# Substitutions in a minibinder against a DUF4198 domain-containing protein

The target is a DUF4198 domain-containing protein from a Hyphomicrobiales bacterium.

Target sequence: MFMQRIWLAALVGAFGAIPAYAHHSHEIFDNENVLTLSGTVSSFGWRYPHGELNLLVPENGGQSVAWMLEMGPPNQLERYGWTNHALRAGEEISVVIYPKRDGTHEGAVLAVEFPSGVLMVDEEYWDYVDRHRVRR

Starting binder sequence: MTIEEEKEKVRRSIEFVRPMFEESLEKIKKGGLSEEKKEEILRFFKNWEAILKKWKKQGLLDEDQKEFLEKIKKEKEEFEKSL

Co-folded model of the target and the binder:
């Protein structure tokens, strides 16, 4: 098992109660549940007020479902090594998200794993890690 | 955001990427990567080179982090030549 896959699997591990720290998206996005999606990038929007990742996710029956995934704004994404060329339409990726509470095919991106095993993350990833960090 | 807070986010991001960078180098040495995975790794190196150059211009890198930038530049160039 590659180290990056172990890293991604650790994100989905079970955790205890999450502090009541309010993230500005937590009323819309379920920050107590992470979901991993695998699919094909249809577009990557590098814009304000937030970035956008549109992902086509295969489902049983051979049809794909379009997911609209929110990312941070460009200045936030740059702090984590993103550029407007980081994702291209047609790429196969795995994405860890906080799903939208209303059950629509929408979410907030924590992390993207590329087929090479490279992992790229957004602010929500560090929010998740920090809330589940072992006290020292 | 203060300059010190920005430096801490930069530090955290660089420490996050270091092991993935080393792992990518090992995959290149091992060989057997598909053309798609090679192109993806190259884009990963180019992305981080661009961001680290920007942080250097902004005065956000310490000396060790500037050395990391130079290492990524070198390895990116060597990888490009091997393609």
């Amino acid at each position: 098992m590659f180290m990056q896959r172990i890293w991604l699997a650790a994100l989905v591990g079970a955790f205890g109660a999450i502090p009541a720290y309010a993230h500005h998206s937590h009323e819309i996005f379920d920050n107590e549940n992470v979901l991993t999606l695998s699919g094909t990038v249809s577009s990557f929007g590098w814009r304000y007020p937030h970035g956008e990742l549109n992902l086509l996710v295969p489902e049983n029956g051979g049809q794909s479902v379009a997911w609209m995934l929110e990312m941070g704004p460009p200045n936030q994404l740059e702090r984590y090594g993103w550029t407007n060329h980081a994702l291209r339409a047609g790429e196969e990726i795995s994405v860890v998200i906080y799903p939208k509470r209303d059950g629509t095919h929408e979410g907030a991106v924590l992390a993207v794993e590329f087929p090479s095993g490279v992992l790229m993350v957004d602010e929500e990833y560090w929010d998740y890690v920090d809330r589940h960090r072992v006290r020292r | 955001m203060t300059i010190e807070e920005e430096k801490e986010k930069v530090r955290r991001s660089i420490e996050f990427v270091r092991p993935m960078f080393e792992e990518s180098l090992e995959k290149i040495k091992k060989g057997g990567l598909s053309e798609e995975k090679k192109e993806e790794i190259l884009r990963f190196f180019k992305n981080w080179e661009a961001i680290l150059k920007k942080w250097k211009k902004q005065g956000l890198l310490d000396e060790d982090q500037k050395e990391f930038l130079e290492k990524i530049k070198k390895e990116k160039e060597e990888f490009e030549k091997s393609l």

Every structure and binding outcome described here comes from prediction, not from measurement.

## Mutant 1: R12K

R12K, in the binder's first helix, is expected to hurt relative to the starting design, which remains the incumbent, the design each new mutant is built on and compared with. R12 lies against target W126 and forms a salt bridge with target D130. Lysine keeps the W126 contact but loses the bridge, perhaps because its shorter side chain reaches less readily in this pose.

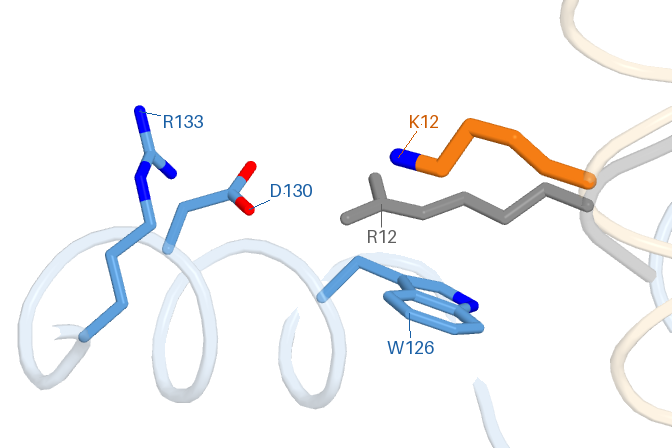
R12K beside target W126, D130 and R133, with the old side chain in gray, the new in orange and target residues in blue. Here and below, any dashes link polar atoms that lie close in one sampled model; the discussion ignores those that don't recur across predictions.

## Mutant 2: I51S

I51S, in helix 2, is expected to hurt badly. I51 rests against target E78, G81 and T83, where a helix gives way to a loop. With serine, the binder cannot be placed reliably, which suggests that a small polar group is a poor replacement for this nonpolar bulk. I51 stays.

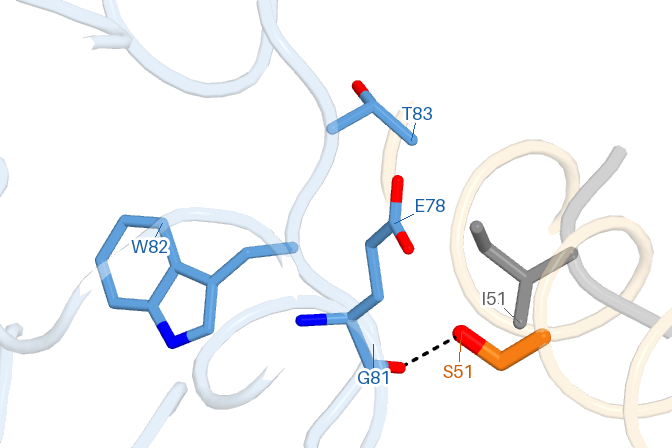
I51S with target E78, G81, W82 and T83.

## Mutant 3: S24K

For S24K, in helix 1, the prediction is that it hurts substantially. S24 only grazes V118 on a target strand, and the mutant has no dependable binding mode. A long, charged side chain may fit poorly beside that hydrophobic residue, so the serine's light contact need not mean there is room to spare. S24 is retained.

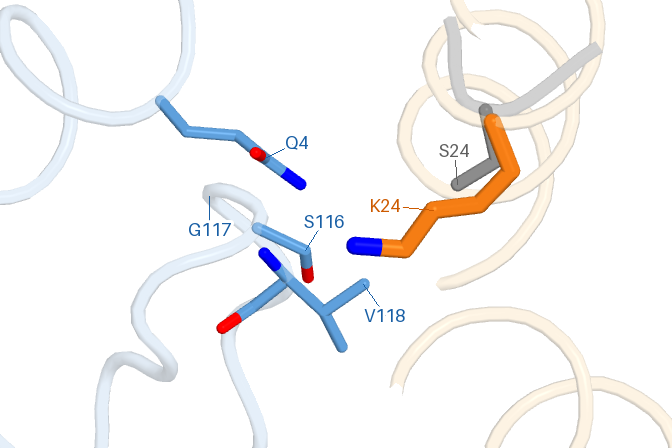
S24K, overlaid on the incumbent's pose, with target Q4, S116, G117 and V118.

## Mutant 4: R12W

R12W is also expected to hurt severely and is discarded. Arginine offers a flexible stem to target W126 and a charge to D130, whereas tryptophan is rigid and neutral. The mutant's placement is too uncertain to separate the effect of shape from that of charge.

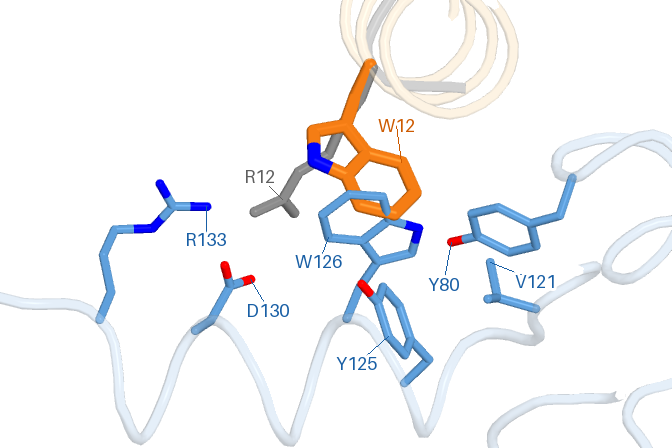
R12W, overlaid on the incumbent's pose, with nearby target residues including W126 and D130.

## Mutant 5: F16W

F16W, in helix 1, is expected to hurt a great deal. F16 nestles among target L119, V121, Y125 and W126, a hydrophobic patch spanning a strand and a helix. The mutant yields no trustworthy complex, plausibly because the larger indole does not fit where a phenyl ring does. The incumbent keeps F16.

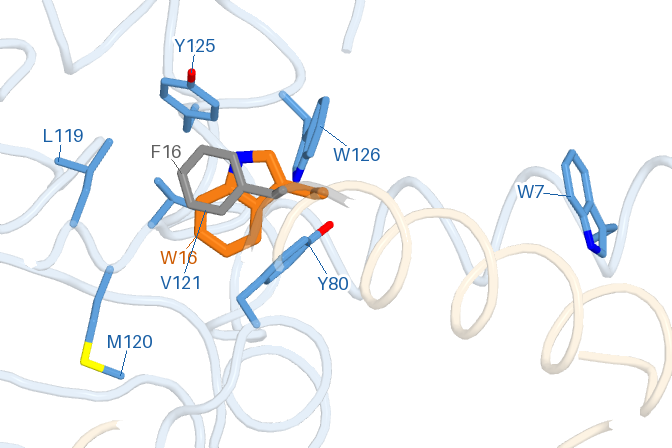
F16W with nearby target residues including L119, V121, Y125 and W126.

## Mutant 6: R12K and K37Q

Together, R12K and K37Q are expected to hurt sharply, and neither is adopted. In helix 2, Q37 preserves the lysine's contacts with target loop residues P115 and S116 and adds a hydrogen bond to the P115 backbone. K12, however, holds neither W126 nor D130 of the target. That loss may outweigh the new bond, although it does not clearly explain why the pair fares worse than R12K alone.

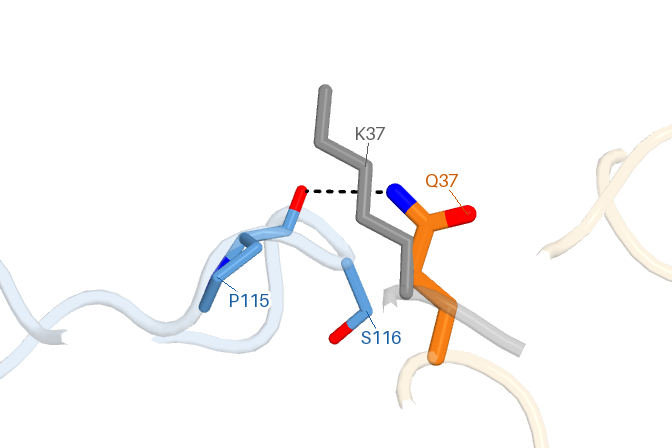
K37Q with target P115 and S116.

## Mutant 7: K37Q and N47S

K37Q combined with N47S is expected to help, and this mutant becomes the incumbent. Q37 again lies along target P115 and S116 and bonds to the P115 backbone, a natural role for an amide. Farther along helix 2, N47 contacts and hydrogen-bonds to target T83, while S47 only brushes G81 and T83. Binder I51 also loses touch with target G81. The glutamine's bond is the visible gain, but neither substitution is tested alone.

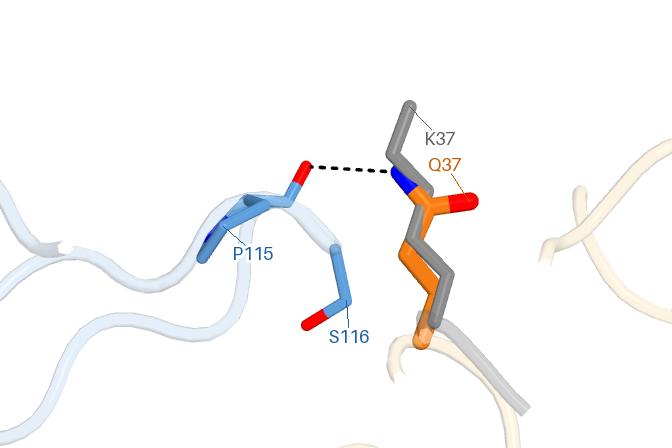
K37Q beside the target loop residues P115 and S116.

## Mutant 8: V10I

V10I, in helix 1, is expected to help and is carried forward. Neither valine nor isoleucine makes persistent contact with the target in this comparison, although neighboring binder K9 now leans on target R79. The benefit may be indirect, since isoleucine is slightly larger and generally suits a helix better than valine.

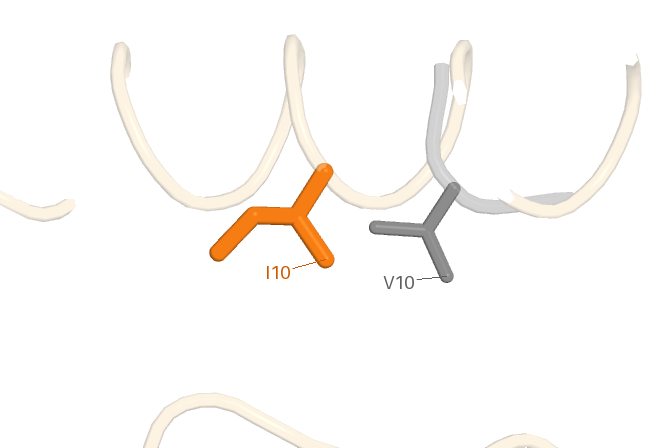
V10I, with no target residue near enough to be drawn.

## Mutant 9: Q37E and W55R

The pairing of Q37E and W55R is expected to hurt heavily, leaving the incumbent unchanged. Glutamate lacks the donor group with which Q37 can bond to the target's P115 backbone. W55, in helix 2, lies against target R79, so arginine there would replace an aromatic surface with a second positive charge. Either could explain why no credible pose emerges.

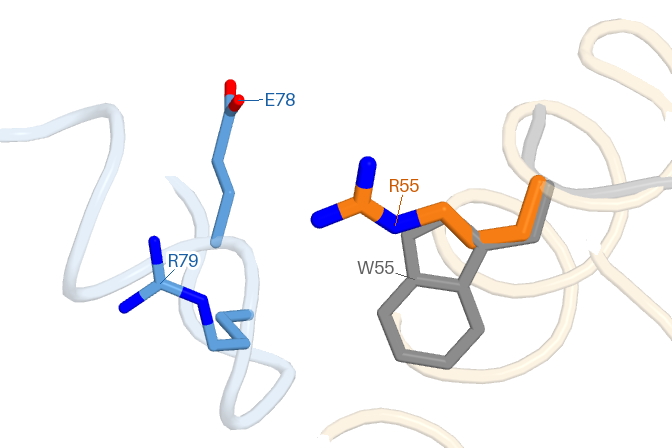
W55R, overlaid on the incumbent's pose, with target E78 and R79.

## Mutant 10: S13E and I41Y

S13E with I41Y is expected to hurt considerably and is set aside. In helix 1, S13 hydrogen-bonds to the backbone of target R79; E13 instead meets Y80 and W126. In helix 2, Y41 extends the isoleucine's contact with target S116 to V118. The binder moves, losing the Q37 bond to target P115, the K9 contact with target R79 and the M20 contact with target V118. Either larger side chain could be displacing it.

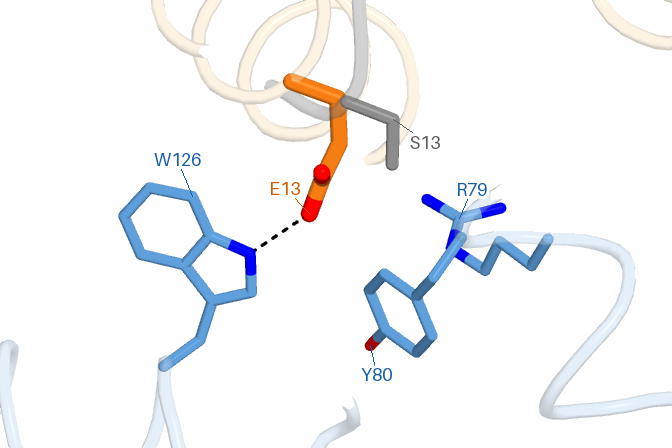
S13E with target R79, Y80 and W126.

## Mutant 11: S13Y

On its own, S13Y is expected to hurt greatly. Tyrosine exchanges the bond to the target's R79 backbone for contact with W126, and the binder settles differently. Its F44 gains target S116, G117 and L119, but its F16 leaves L119 and its K9 leaves R79. Together with the previous mutant, this suggests that position 13 needs to be small. Serine is kept.

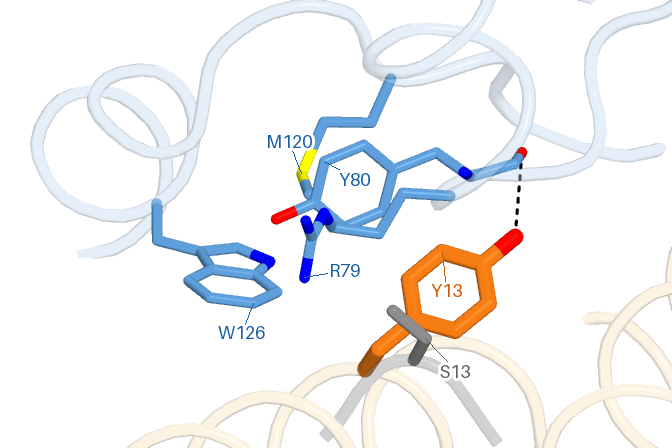
S13Y with target R79, Y80, M120 and W126.

## Mutant 12: R12K

Applied to the incumbent that now carries V10I, K37Q and N47S, R12K is again expected to hurt. As before, lysine remains against target W126 but gives up the salt bridge to D130, so the preference for arginine appears to survive those substitutions. R12 stays.

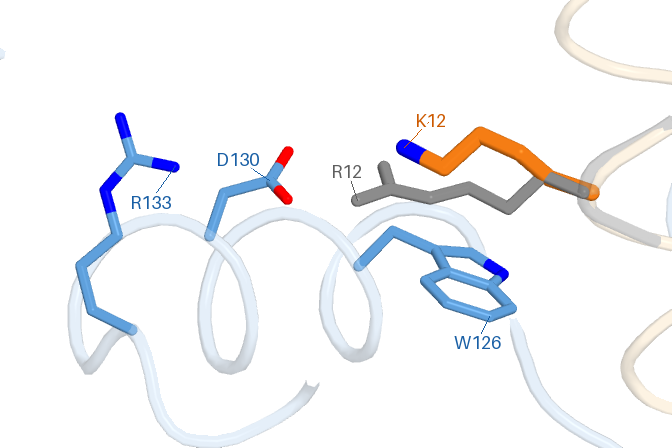
R12K with target W126, D130 and R133.

## Mutant 13: R12K, E40I and R43K

The combination of R12K, E40I and R43K is expected to hurt profoundly and is dropped. Besides R12, it removes well-connected residues of helix 2. E40 lies along target F114, P115 and S116 and hydrogen-bonds to both the side chain and backbone of S116, which an isoleucine side chain cannot do. R43 bonds to the target's A86 backbone, rests on R88 and pairs with E91. The mutant cannot be positioned with confidence, and the blame cannot be apportioned.

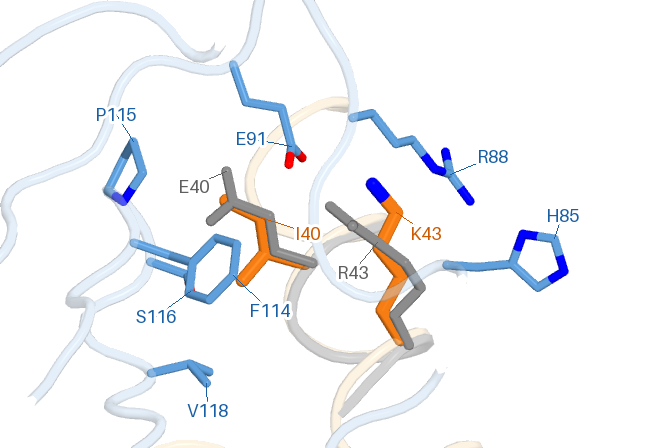
R43K and E40I, overlaid on the incumbent's pose, with target residues including R88, E91, F114 and S116.

## Mutant 14: M1N, E23V and F44W

M1N, E23V and F44W are jointly expected to help, giving a new incumbent. In helix 2, W44 keeps the phenylalanine's contact with target V118 and also reaches M120. In helix 1, V23 lightly touches target L119, whereas E23 has no lasting partner. At the N terminus, N1 gives up the methionine's faint contact with target R79.

The binder also repositions. Its S24 now hydrogen-bonds to the target's L119 backbone, and its S13 trades the bond to R79 for close contact with R79 and Y80. Binder F16 loses target L119, and R12 loses its bridge to target D130, which is therefore dispensable in this pose. Better coverage of the hydrophobic strand is a plausible reason for the gain, but no single substitution can be credited.

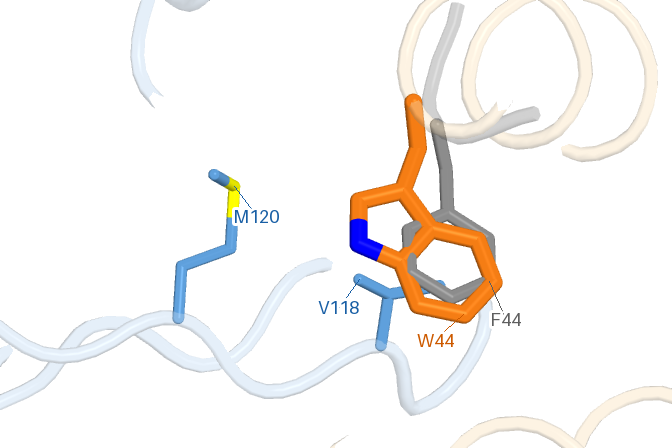
F44W with target V118 and M120.

## Mutant 15: E15Q and R43K

E15Q plus R43K is expected to hurt and is not retained. Binder position 15, in helix 1, stays clear of the target with either residue. K43 keeps the arginine's current bond to the target's H85 backbone, but loses the E91 salt bridge and the snug contact with R88 while remaining near its positive charge. Binder I51 also lifts away from target E78, G81 and T83. These losses seem to outweigh the gains, which include a restored S13 bond to target R79 and an I28 contact with target V118. R43K is the likelier cause, though it is not isolated.

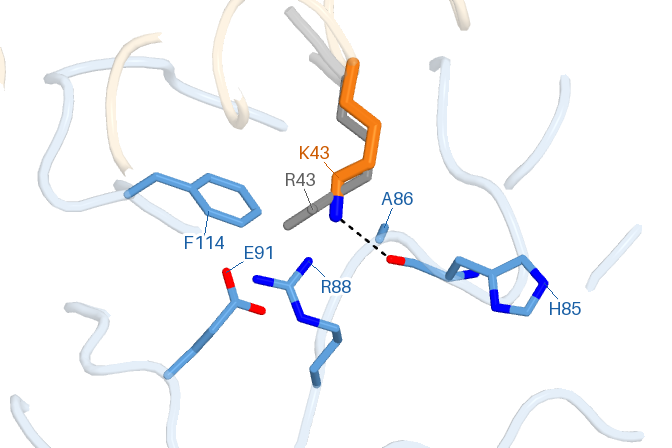
R43K with target H85, A86, R88, E91 and F114.

## Mutant 16: K9F, E40D and K54D

K9F, E40D and K54D are together expected to hurt markedly, and all are discarded. F9 replaces a lysine resting on target R79. D40 keeps the glutamate's charge but may be too short for its bonds to target S116. In helix 2, D54 puts a negative charge where K54 forms a salt bridge with target E78. With no reliable pose, each explanation remains tentative.

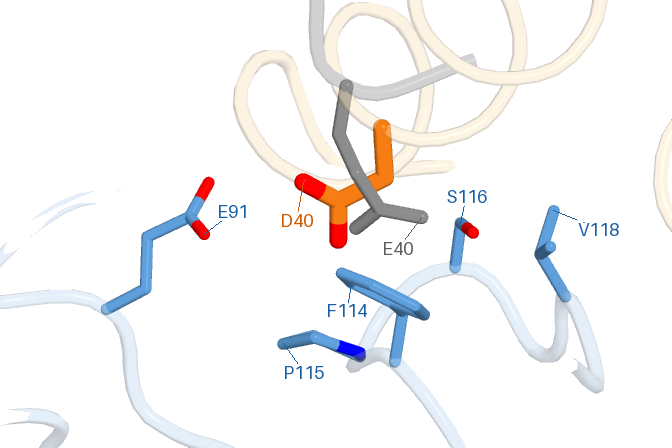
E40D, overlaid on the incumbent's pose, with target E91, F114, P115, S116 and V118.

## Mutant 17: N1M, R12K and W44F

N1M, R12K and W44F, which include two reversions, are expected to hurt substantially, so the incumbent stands. F44 keeps target V118 but loses M120, and M1 grazes target R79. Where R12 only skims target W126, K12 sits against it and bridges to D130, showing that lysine can make this bridge and that it does not ensure a good outcome.

The binder slides, recovering starting contacts of K9, S13 and F16 with target E123, R79 and L119, respectively. It loses the S24 bond to target L119, the I51 contact with target T83 and the W55 contact with target E78. This is consistent with W44 supporting the newer pose, without proving it.

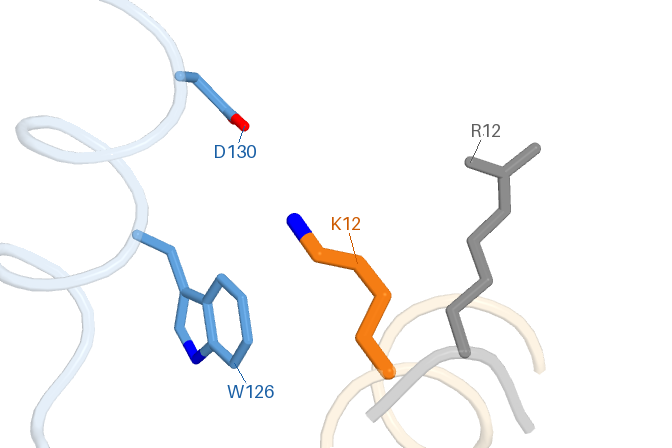
R12K with target W126 and D130, with the incumbent overlaid on the mutant's pose.

## Mutant 18: S13H, R43L and W44L

The set S13H, R43L and W44L is expected to hurt severely and is rejected. Histidine adds bulk where S13 sits against target R79 and Y80. L43 cannot reproduce the arginine's polar bonds to target H85 and E91, and L44 offers less surface than tryptophan to target V118 and M120. Any of these might account for the lack of a well-defined complex.

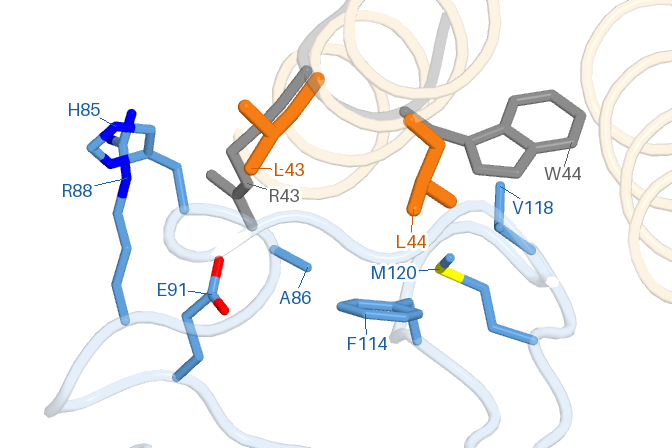
R43L and W44L, overlaid on the incumbent's pose, with target residues including H85, E91, V118 and M120.

## Mutant 19: R12Y, E39A and W48Y

R12Y, E39A and W48Y are collectively expected to hurt badly and are not adopted. Y12 meets target E123 instead of skimming W126. In helix 2, A39 forfeits the glutamate's salt bridge with target R88, while Y48 preserves the tryptophan's contacts with target Y80 and G81. As the binder moves, its I51 loses target E78, G81 and T83, and its E40 approaches the similarly charged target E91. These changes probably contribute, but cannot be traced to one substitution.

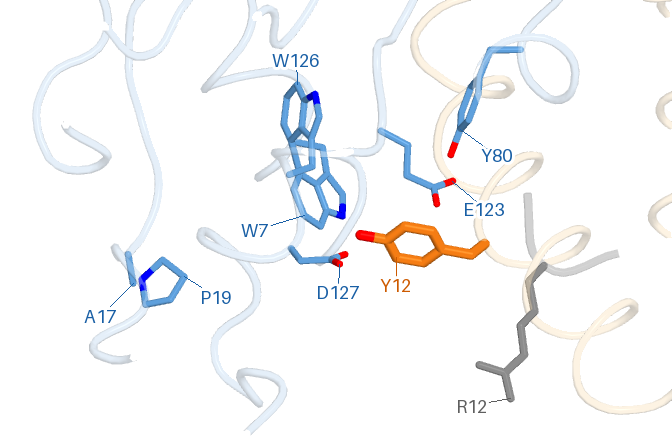
R12Y with nearby target residues including Y80, E123, W126 and D127.

## The resulting design

The best design overall is mutant 14, which carries M1N, V10I, E23V, K37Q, F44W and N47S. It is predicted to bind much better than the starting design, with a confidently modelled interface. In that complex, binder I10 does reach target R79, and binder S47 hydrogen-bonds to target T83.

Final binder sequence: NTIEEEKEKIRRSIEFVRPMFEVSLEKIKKGGLSEEQKEEILRWFKSWEAILKKWKKQGLLDEDQKEFLEKIKKEKEEFEKSL

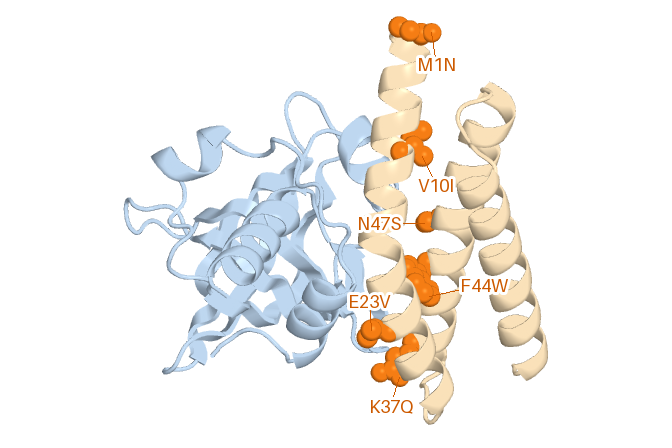
The final complex, with the target in pale blue, the binder in pale orange and side chains that differ from the start as orange spheres.

## What the predictions favor for this target

On binder helix 1, the predictions favor phenylalanine at 16 against target Y125, W126 and V129, with nonpolar V17 and M20 covering target Y80 and L119. Positions 13 and 24 appear to need small side chains, with serine lying close to target R79 and Y80 at the former and the L119 backbone at the latter. Arginine fares best among the residues tried at 12, although its salt bridge does not fully explain why.

On helix 2, the favored design places tryptophan at 44 over target V118 and M120, and uses W48, I51 and W55 to cover the target stretch from E78 to T83. Polar residues complete the interface: binder Q37 and E40 hydrogen-bond to the target's P115–S116 loop, while binder E39, R43 and K54 pair with target R88, E91 and E78, respectively. Binder K27, on helix 1, pairs with target E113.

The clearest things to avoid, each tested singly, are tyrosine at 13, lysine at 24, tryptophan at 16, serine at 51, and lysine or tryptophan at 12. The predictions also disfavor shortening the charged residues of helix 2, or removing or reversing the charges at 39, 40, 43 and 54, though that evidence comes only from combined substitutions.